# Design review: a minibinder for a Bacillaceae 8-oxo-dGTP diphosphatase

Target, 8-oxo-dGTP diphosphatase: MLGMTLCIIKRNNELLLLNRDSSPAKGLWNGAGGKIEGNETPLECVIREIWEETSIDIRDLQIIYKGQVTWTVDNNDAGGFYIYLVEIPYDFIYTTPIKTEEGILDWKSIDWVLSKDNFGLGEAIPRYLPFVLYEDNPYAFHFTLLKNRLVDFSFKIMDEENSKILKT

Starting binder, 78 residues: MKRTLKFKRLDGDEEFEIEVDDDNRLELYRAAYRLFDDFNRDDYDSAIVTESVDDDGRLVYTARDEDGDAVYTFSFTL

Predicted starting complex, target first:
């Protein structure tokens, strides 16, 4: 069982991203998320983390499980996170940029996020985000880092048994 | 911009090319999974696809079965 969650918040053709003020990923744009705490489910963790980071209540929205990312770092299992997608209504008013205790929230266009020359999200997000946004099925993504360099990336479609638990 | 994706089946002799829109990785990966599913539907529950770079600097994707054996590759052609 993975110890973290990440949620991609989408409104129309924009994503609500956080540029973090602290490590890890200082200065990079990322989705909202964090550690699964207590006895909460991954989905409950997503709802709590989005509320804490953005003050957006997503309980009544369709929150879709999109898969997972796992890491091997210097030949050690480095855990990973479950990925969710939530679509915010297109007419939802949420004005950015917003300075928070954790960094800067801002709406970023999907075209900007996925552009070939965008280095603002690191190496992992550009590889898995198209699947999260455009594929119906959840995928498992694996990244292998050696000496802080990406040396391997692999992925596969997730089977129904492994994904059912995470949808509730 | 359009690119040509070359598919090569390793457990047979099938080889063909398809056009994809190349401005995001999704089109490439969807083509790879569609081809894998079309050719292997009954024999494989899932495939692991790995990314690598060949000696010429081309991105190569290798689909592997449950036993880890390479089944096919796909890469961009010029």
């Amino acid at each position: 069982m993975l110890g973290m969650t990440l949620c991609i918040i989408k409104r129309n053709n924009e994503l609500l991203l956080l540029n973090r003020d602290s490590s890890p990923a200082k200065g990079l744009w990322n989705g909202a998320g964090g550690k699964i705490e207590g006895n909460e489910t991954p989905l409950e963790c997503v709802i709590r983390e989005i509320w804490e980071e953005t003050s957006i209540d997503i309980r009544d929205l369709q929150i879709i499980y999109k898969g997972q990312v796992t890491w091997t770092v210097d030949n050690n299992d480095a855990g990973g996170f479950y990925i969710y997608l939530v679509e915010i209504p297109y007419d939802f008013i949420y004005t950015t940029p917003i300075k928070t205790e954790e960094g800067i929230l801002d709406w970023k266009s999907i075209d900007w996020v996925l552009s070939k020359d965008n280095f603002g999200l690191g190496e992992a997000i550009p590889r898995y985000l198209p699947f999260v946004l455009y594929e119906d099925n959840p995928y498992a993504f694996h990244f292998t880092l050696l000496k802080n360099r990406l040396v391997d990336f692999s992925f596969k479609i997730m089977d129904e048994e492994n994904s059912k638990i995470l949808k509730t | 911009m359009k690119r040509t994706l070359k598919f090569k089946r390793l457990d047979g002799d099938e080889e063909f090319e398809i056009e994809v829109d190349d401005d995001n990785r999704l089109e490439l990966y969807r083509a790879a999974y569609r081809l894998f599913d079309d050719f292997n539907r009954d024999d494989y529950d899932s495939a692991i696809v790995t990314e690598s770079v060949d000696d010429d600097g081309r991105l190569v994707y290798t689909a592997r079965d449950e036993d880890g054996d390479a089944v096919y590759t796909f890469s961009f052609t010029l």

All structures and binding outcomes here were computed, and none was measured.

The site lay where a target helix, bearing Arg127, Pro130, Phe131 and Tyr134, met a sheet bearing Tyr139 and the stretch from Asp152 to Ile157. The starting binder faced it with helix 1 (Arg25, Leu26, Tyr29, Tyr33) and strand 3 (Ile48 to Glu51). Each candidate was built from, and compared with, the best design so far, called the incumbent.

## 1. A47G/E51M

Binder Ala47, in a loop, grazed target Phe155 and Lys156. Binder Glu51 formed a salt bridge with target Arg127, lay against Phe153 and hydrogen-bonded to it through the backbone.

In the A47G/E51M variant, predicted recognition of the target was poorer than in the incumbent, and no reliable complex emerged. Methionine cannot form the salt bridge and glycine loosens the backbone, so either could have been responsible. Both were dropped.

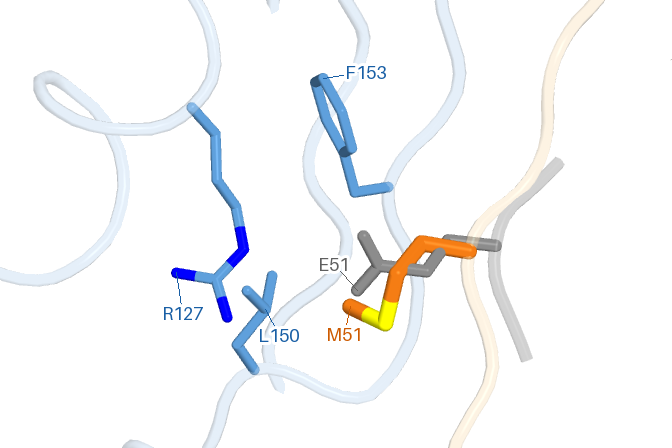
E51M near target Arg127, Leu150 and Phe153, with the old side chain gray, the new one orange and target residues blue. Dashes in these pictures mark polar contacts in a single prediction; the description keeps to bonds found in a majority of the models.

## 2. T50V/V71L

Binder Thr50 rested against target Ser154, while Val71, in strand 5, had no consistent target contact.

According to the structural model, T50V/V71L increased binding. Val50 still met Ser154, Leu71 made no lasting contact, and binder Tyr33 lost touch with target Tyr139. The contacts did not explain the gain, though a firmer binder sheet is conceivable. This candidate became the incumbent.

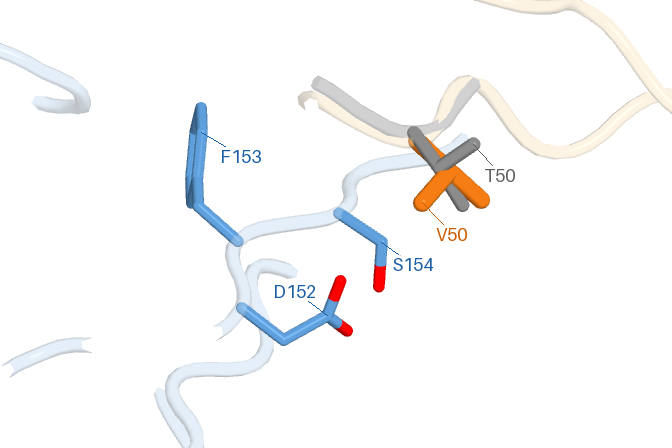
T50V beside target Asp152, Phe153 and Ser154.

## 3. Y29E/R30Q

On binder helix 1, Tyr29 leaned on target Phe155 and Arg30 formed a salt bridge with target Glu135.

Y29E/R30Q, when placed in the incumbent, shifted predicted binding sharply for the worse. The binder could not be placed with confidence. The pair put a charge by an aromatic surface and removed an ion pair, both plausible costs, and was discarded.

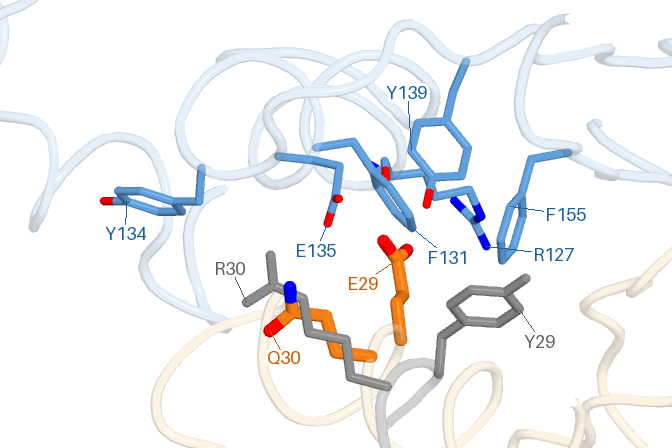
Y29E/R30Q overlaid on the earlier pose, with target Arg127, Phe131, Tyr134, Glu135, Tyr139 and Phe155.

## 4. R25D/E51F

Binder Arg25 pressed against target Arg127, bringing like charges together. Binder Glu51 paired with that same arginine and contacted Phe153.

In the R25D/E51F variant, the modelled interaction was greatly weakened, with no dependable binding geometry. Aspartate might have complemented Arg127, but any benefit was perhaps outweighed by losing Glu51 or by placing an acid near the target's phenylalanines. The incumbent stayed.

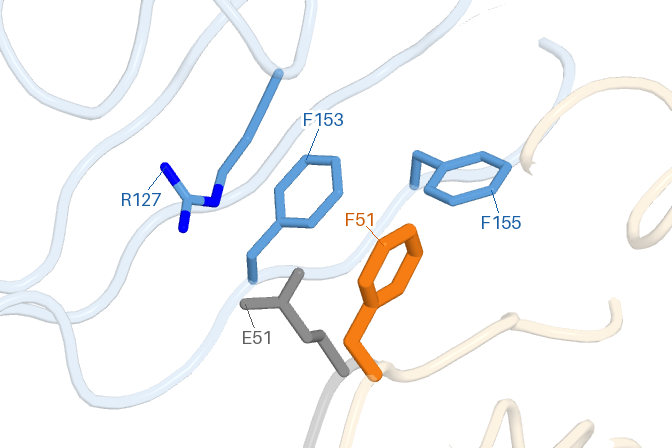
E51F with target Arg127, Phe153 and Phe155.

## 5. L26Y

Binder Leu26, on helix 1, lay against target Pro130, Phe131, Tyr134 and Glu135.

L26Y was predicted to leave binding about as it was. Tyrosine kept the contacts with Pro130, Phe131 and Tyr134 and hydrogen-bonded to Glu135. Such a bond competes with water, which may explain the lack of a clear gain. The incumbent kept Leu26.

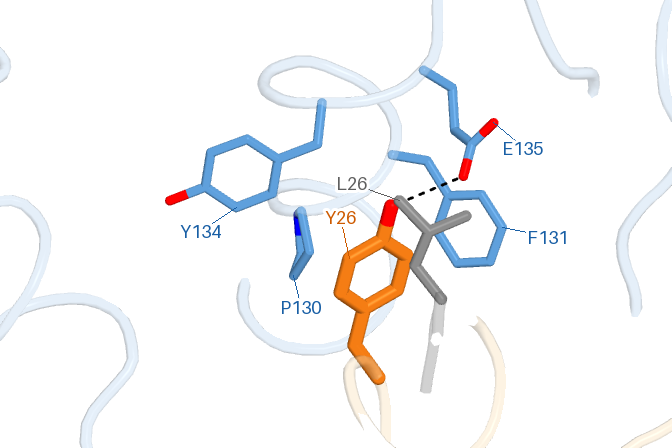
L26Y among target Pro130, Phe131, Tyr134 and Glu135.

## 6. R25L

Binder Arg25 still sat against the positive charge of target Arg127.

In the R25L variant, predicted recognition was greatly improved over the incumbent. Leu25 nestled against target Phe131, Phe153 and Phe155. Binder Met1 also reached target Lys116, and binder Asn24 reached Pro130. Leucine probably both relieved the repulsion and covered an aromatic patch that arginine had left unused. This became the incumbent.

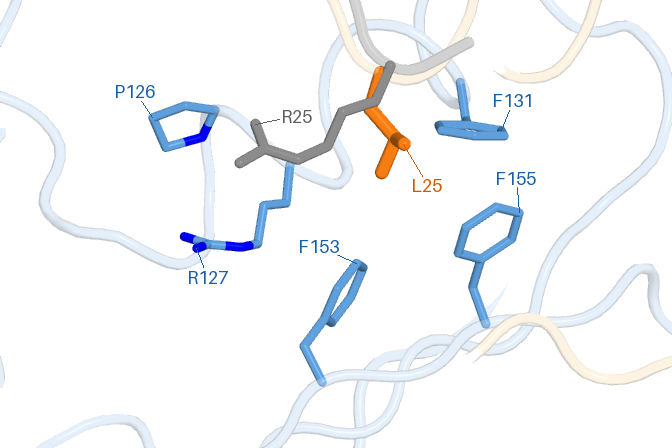
R25L with target Pro126, Arg127, Phe131, Phe153 and Phe155.

## 7. L25R/I48A

Binder Leu25 contacted target Phe131, Phe153 and Phe155, and Ile48, in strand 3, lay along Ser154 and Lys156.

According to the structural model, L25R/I48A decreased binding severely. Arg25 left the phenylalanines for Pro126, again close to Arg127, and Ala48 retained only Lys156. The contacts of binder Met1 and Asn24 disappeared. Renewed repulsion and lost nonpolar burial were likely causes, though the truncation at 48 may have contributed. Neither mutation was kept.

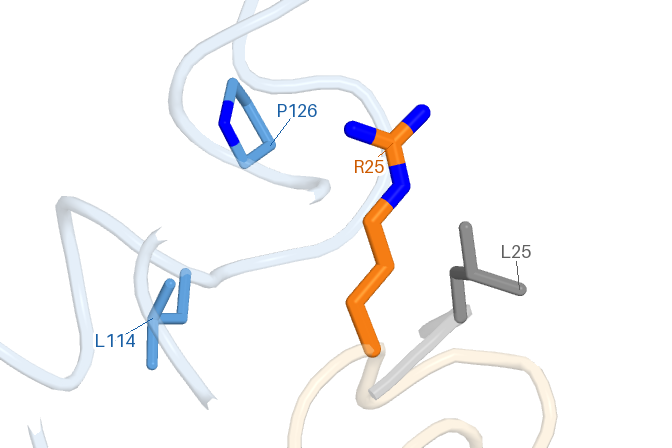
L25R near target Leu114 and Pro126, with the old binder overlaid on the new pose.

## 8. Y29E

In this incumbent, binder Tyr29 lay among target Phe131, Tyr139 and Phe155.

Y29E shifted predicted binding very unfavorably, leaving no trustworthy complex. Even with Arg30 intact, this mutation sufficed for a large loss. A carboxylate is costly to strip of water and presumably could not replace a ring among aromatic neighbors. Tyr29 stayed.

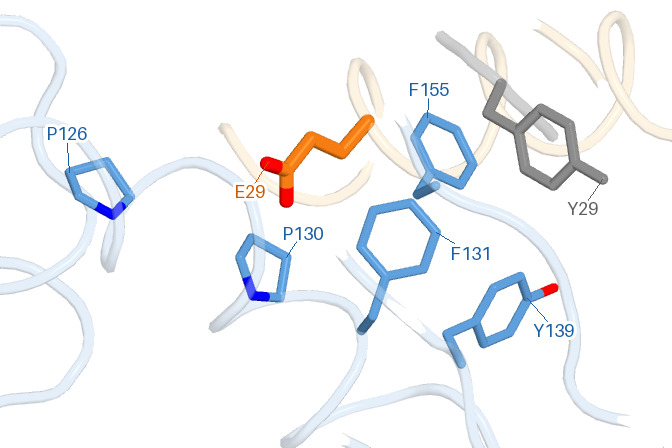
Y29E overlaid on the earlier pose, with target Pro126, Pro130, Phe131, Tyr139 and Phe155.

## 9. R30K

Binder Arg30 formed a salt bridge with target Glu135 and a hydrogen bond to the backbone of Tyr134.

In the R30K variant, the computed interaction was essentially preserved. Lysine kept the salt bridge without the backbone bond, suggesting that this bond added little. The incumbent retained Arg30.

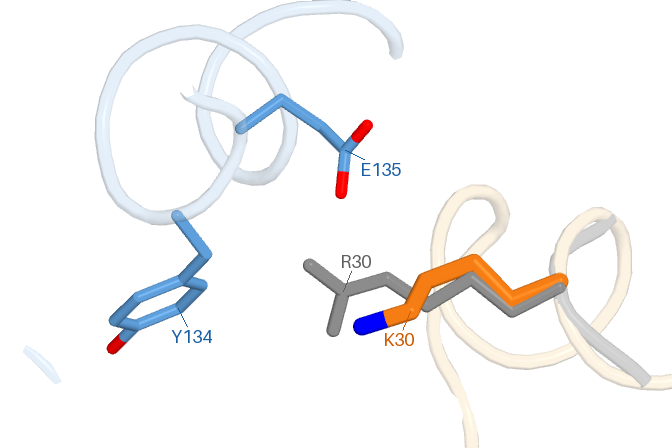
R30K beside target Tyr134 and Glu135.

## 10. N24Y/L25Q/V49A/L78Y

Binder Asn24, in a loop, touched target Pro130, and Leu25 covered the phenylalanine patch. Binder Val49 rested on target Phe155 and shared a backbone hydrogen bond with it. Terminal Leu78 had no regular contact.

Together, these mutations were predicted to weaken binding greatly, and the binder found no convincing position. Polar Gln25 and small Ala49 would both cover Phe155 less well, but no single mutation could be blamed. All were dropped.

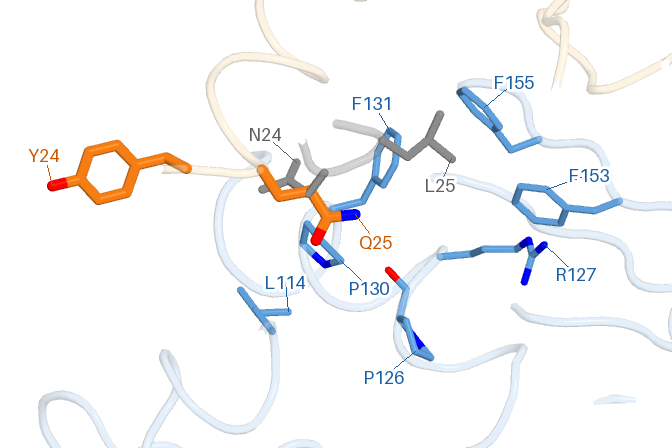
L25Q and N24Y overlaid on the earlier pose, with target Leu114, Pro126, Arg127, Pro130, Phe131, Phe153 and Phe155.

## 11. L26Y/D45R/I48T/T77E

Binder Leu26 contacted target Pro130, Phe131, Tyr134 and Glu135. Binder Asp45, in helix 2, brushed target Ile157, Ile48 lay along Ser154 and Lys156, and loop residue Thr77 had no steady partner.

In this variant, predicted recognition was improved over the incumbent. Tyr26 kept leucine's contacts and added a hydrogen bond to Glu135. Arg45 and Thr48 only skimmed the target, and Glu77 made no consistent contact. Binder Tyr29 gained a hydrogen bond to target Tyr139, while the Met1 and Asn24 contacts and Arg30's backbone bond were lost.

The new hydrogen bonds may have helped, but L26Y alone had been neutral in an earlier background, so the credit belonged to the set. It became the incumbent.

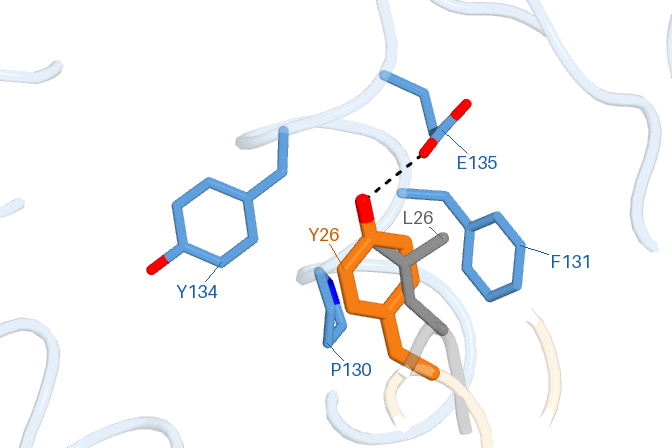
L26Y with target Pro130, Phe131, Tyr134 and Glu135.

## 12. Y29H

Binder Tyr29 contacted target Phe131, Tyr139 and Phe155 and hydrogen-bonded to Tyr139.

According to the structural model, Y29H decreased binding markedly. Histidine still touched both phenylalanines but no longer reached Tyr139, and the incumbent's salt bridge from binder Asp23 to target Lys116 was lost. As with glutamate, a shorter, more polar side chain seemed unable to fill this space. Tyr29 was retained.

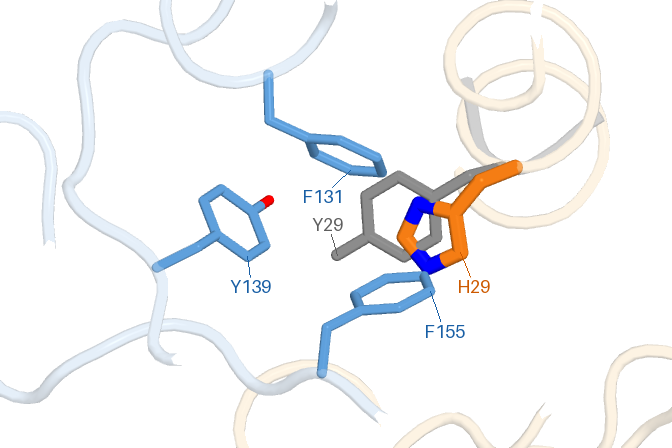
Y29H among target Phe131, Tyr139 and Phe155.

## 13. Y26F/S46D/A47G/V49I

Binder Tyr26 lay against target Pro130, Phe131 and Tyr134 and hydrogen-bonded to Glu135. Binder Ser46 lightly touched target Lys156 and Ile157, Ala47 grazed Phe155 and Lys156, and Val49 paired with Phe155.

Placed in the incumbent, these mutations shifted predicted binding strongly for the worse. The binder settled differently. Phe26 met Leu114, Pro130 and Tyr134, while Leu25 left Phe131 and Phe153 for Pro126 and a backbone bond with Leu114. Ile49 kept its Phe155 contacts and Gly47 grazed Lys156, but Asp46 disengaged and the Asp23 salt bridge broke.

Pulling Leu25 off the aromatic patch probably mattered, although the mutation responsible was unclear. The candidate was set aside.

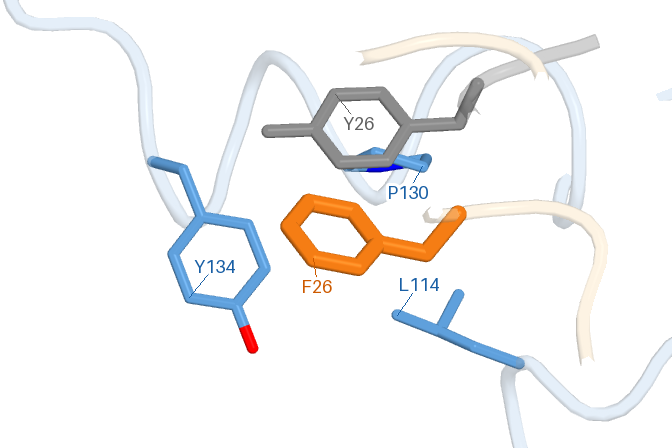
Y26F near target Leu114, Pro130 and Tyr134, with the old binder overlaid on the new pose.

## 14. L25R

Binder Leu25 sat against target Phe131, Phe153 and Phe155.

In the L25R variant, the modelled interaction was weakened. Arginine gave up those contacts and approached the like-charged Arg127, and binder Tyr29 stopped resting on target Tyr139. This isolated reversal supported the inference that position 25 suits a nonpolar side chain. Leu25 stayed.

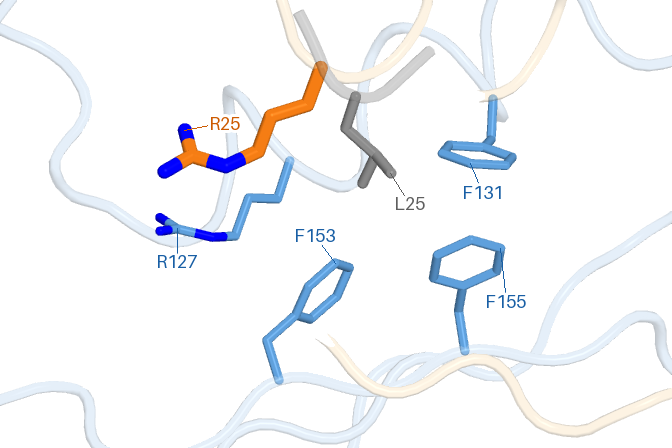
L25R with target Arg127, Phe131, Phe153 and Phe155.

## 15. E51D

Binder Glu51 held its salt bridge to target Arg127, along with side-chain contact and a backbone hydrogen bond to Phe153.

E51D was predicted to weaken binding drastically, and no credible complex formed. The charge was unchanged, so glutamate's extra methylene may be needed to reach Arg127 while lying against Phe153. Aspartate is also less suited to strands. Glu51 was kept.

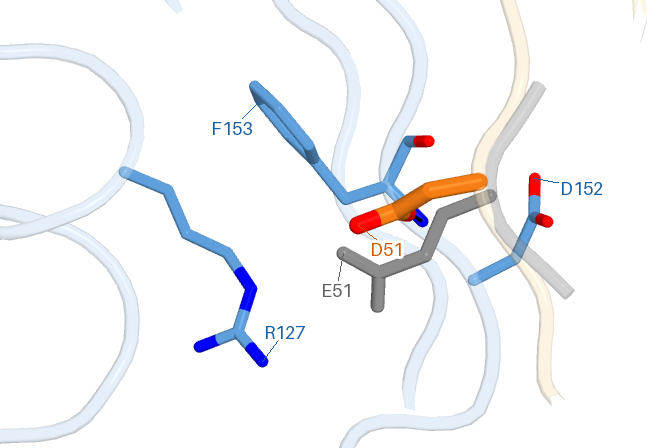
E51D beside target Arg127, Asp152 and Phe153.

## The final design

Candidate 11 was the best overall, with the sequence: MKRTLKFKRLDGDEEFEIEVDDDNLYELYRAAYRLFDDFNRDDYRSATVVESVDDDGRLVYTARDEDGDALYTFSFEL

It carried R25L/L26Y/D45R/I48T/T50V/V71L/T77E. Its interface was modelled with confidence, and its predicted binding was far better than that of the starting design.

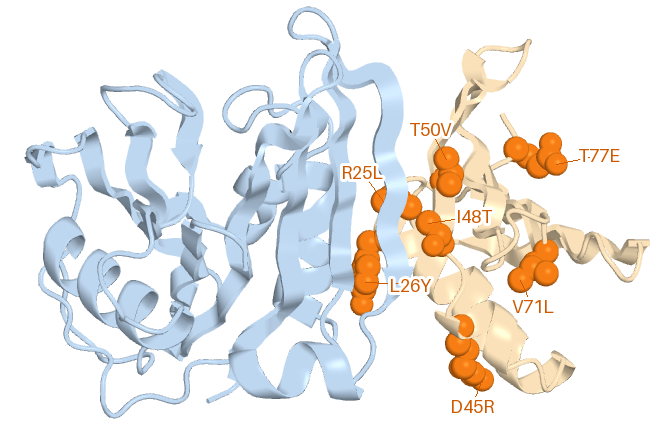
The final complex, with the target pale blue, the binder pale orange and side chains that differ from the start shown as orange spheres.

## What this target wants

The predictions favored covering the target's aromatic patch with binder Leu25, against Phe131, Phe153 and Phe155, and Tyr29, against Phe131, Tyr139 and Phe155. They also favored a strand paired with the target's backbone, with nonpolar Val49 at Phe155 and Glu51 at Phe153, its side chain reaching Arg127.

The rim appeared more tolerant. Leucine or tyrosine served at binder position 26, against target Pro130 and Tyr134, and arginine or lysine at 30, opposite Glu135. Binder Asp23 paired with target Lys116, though its contribution was never tested directly.

The predictions disfavored arginine at 25 beside target Arg127, shorter polar or charged replacements for Tyr29, and even aspartate in place of Glu51. Every candidate that altered Tyr29, Glu51 or Leu25 was predicted to bind less well than its incumbent.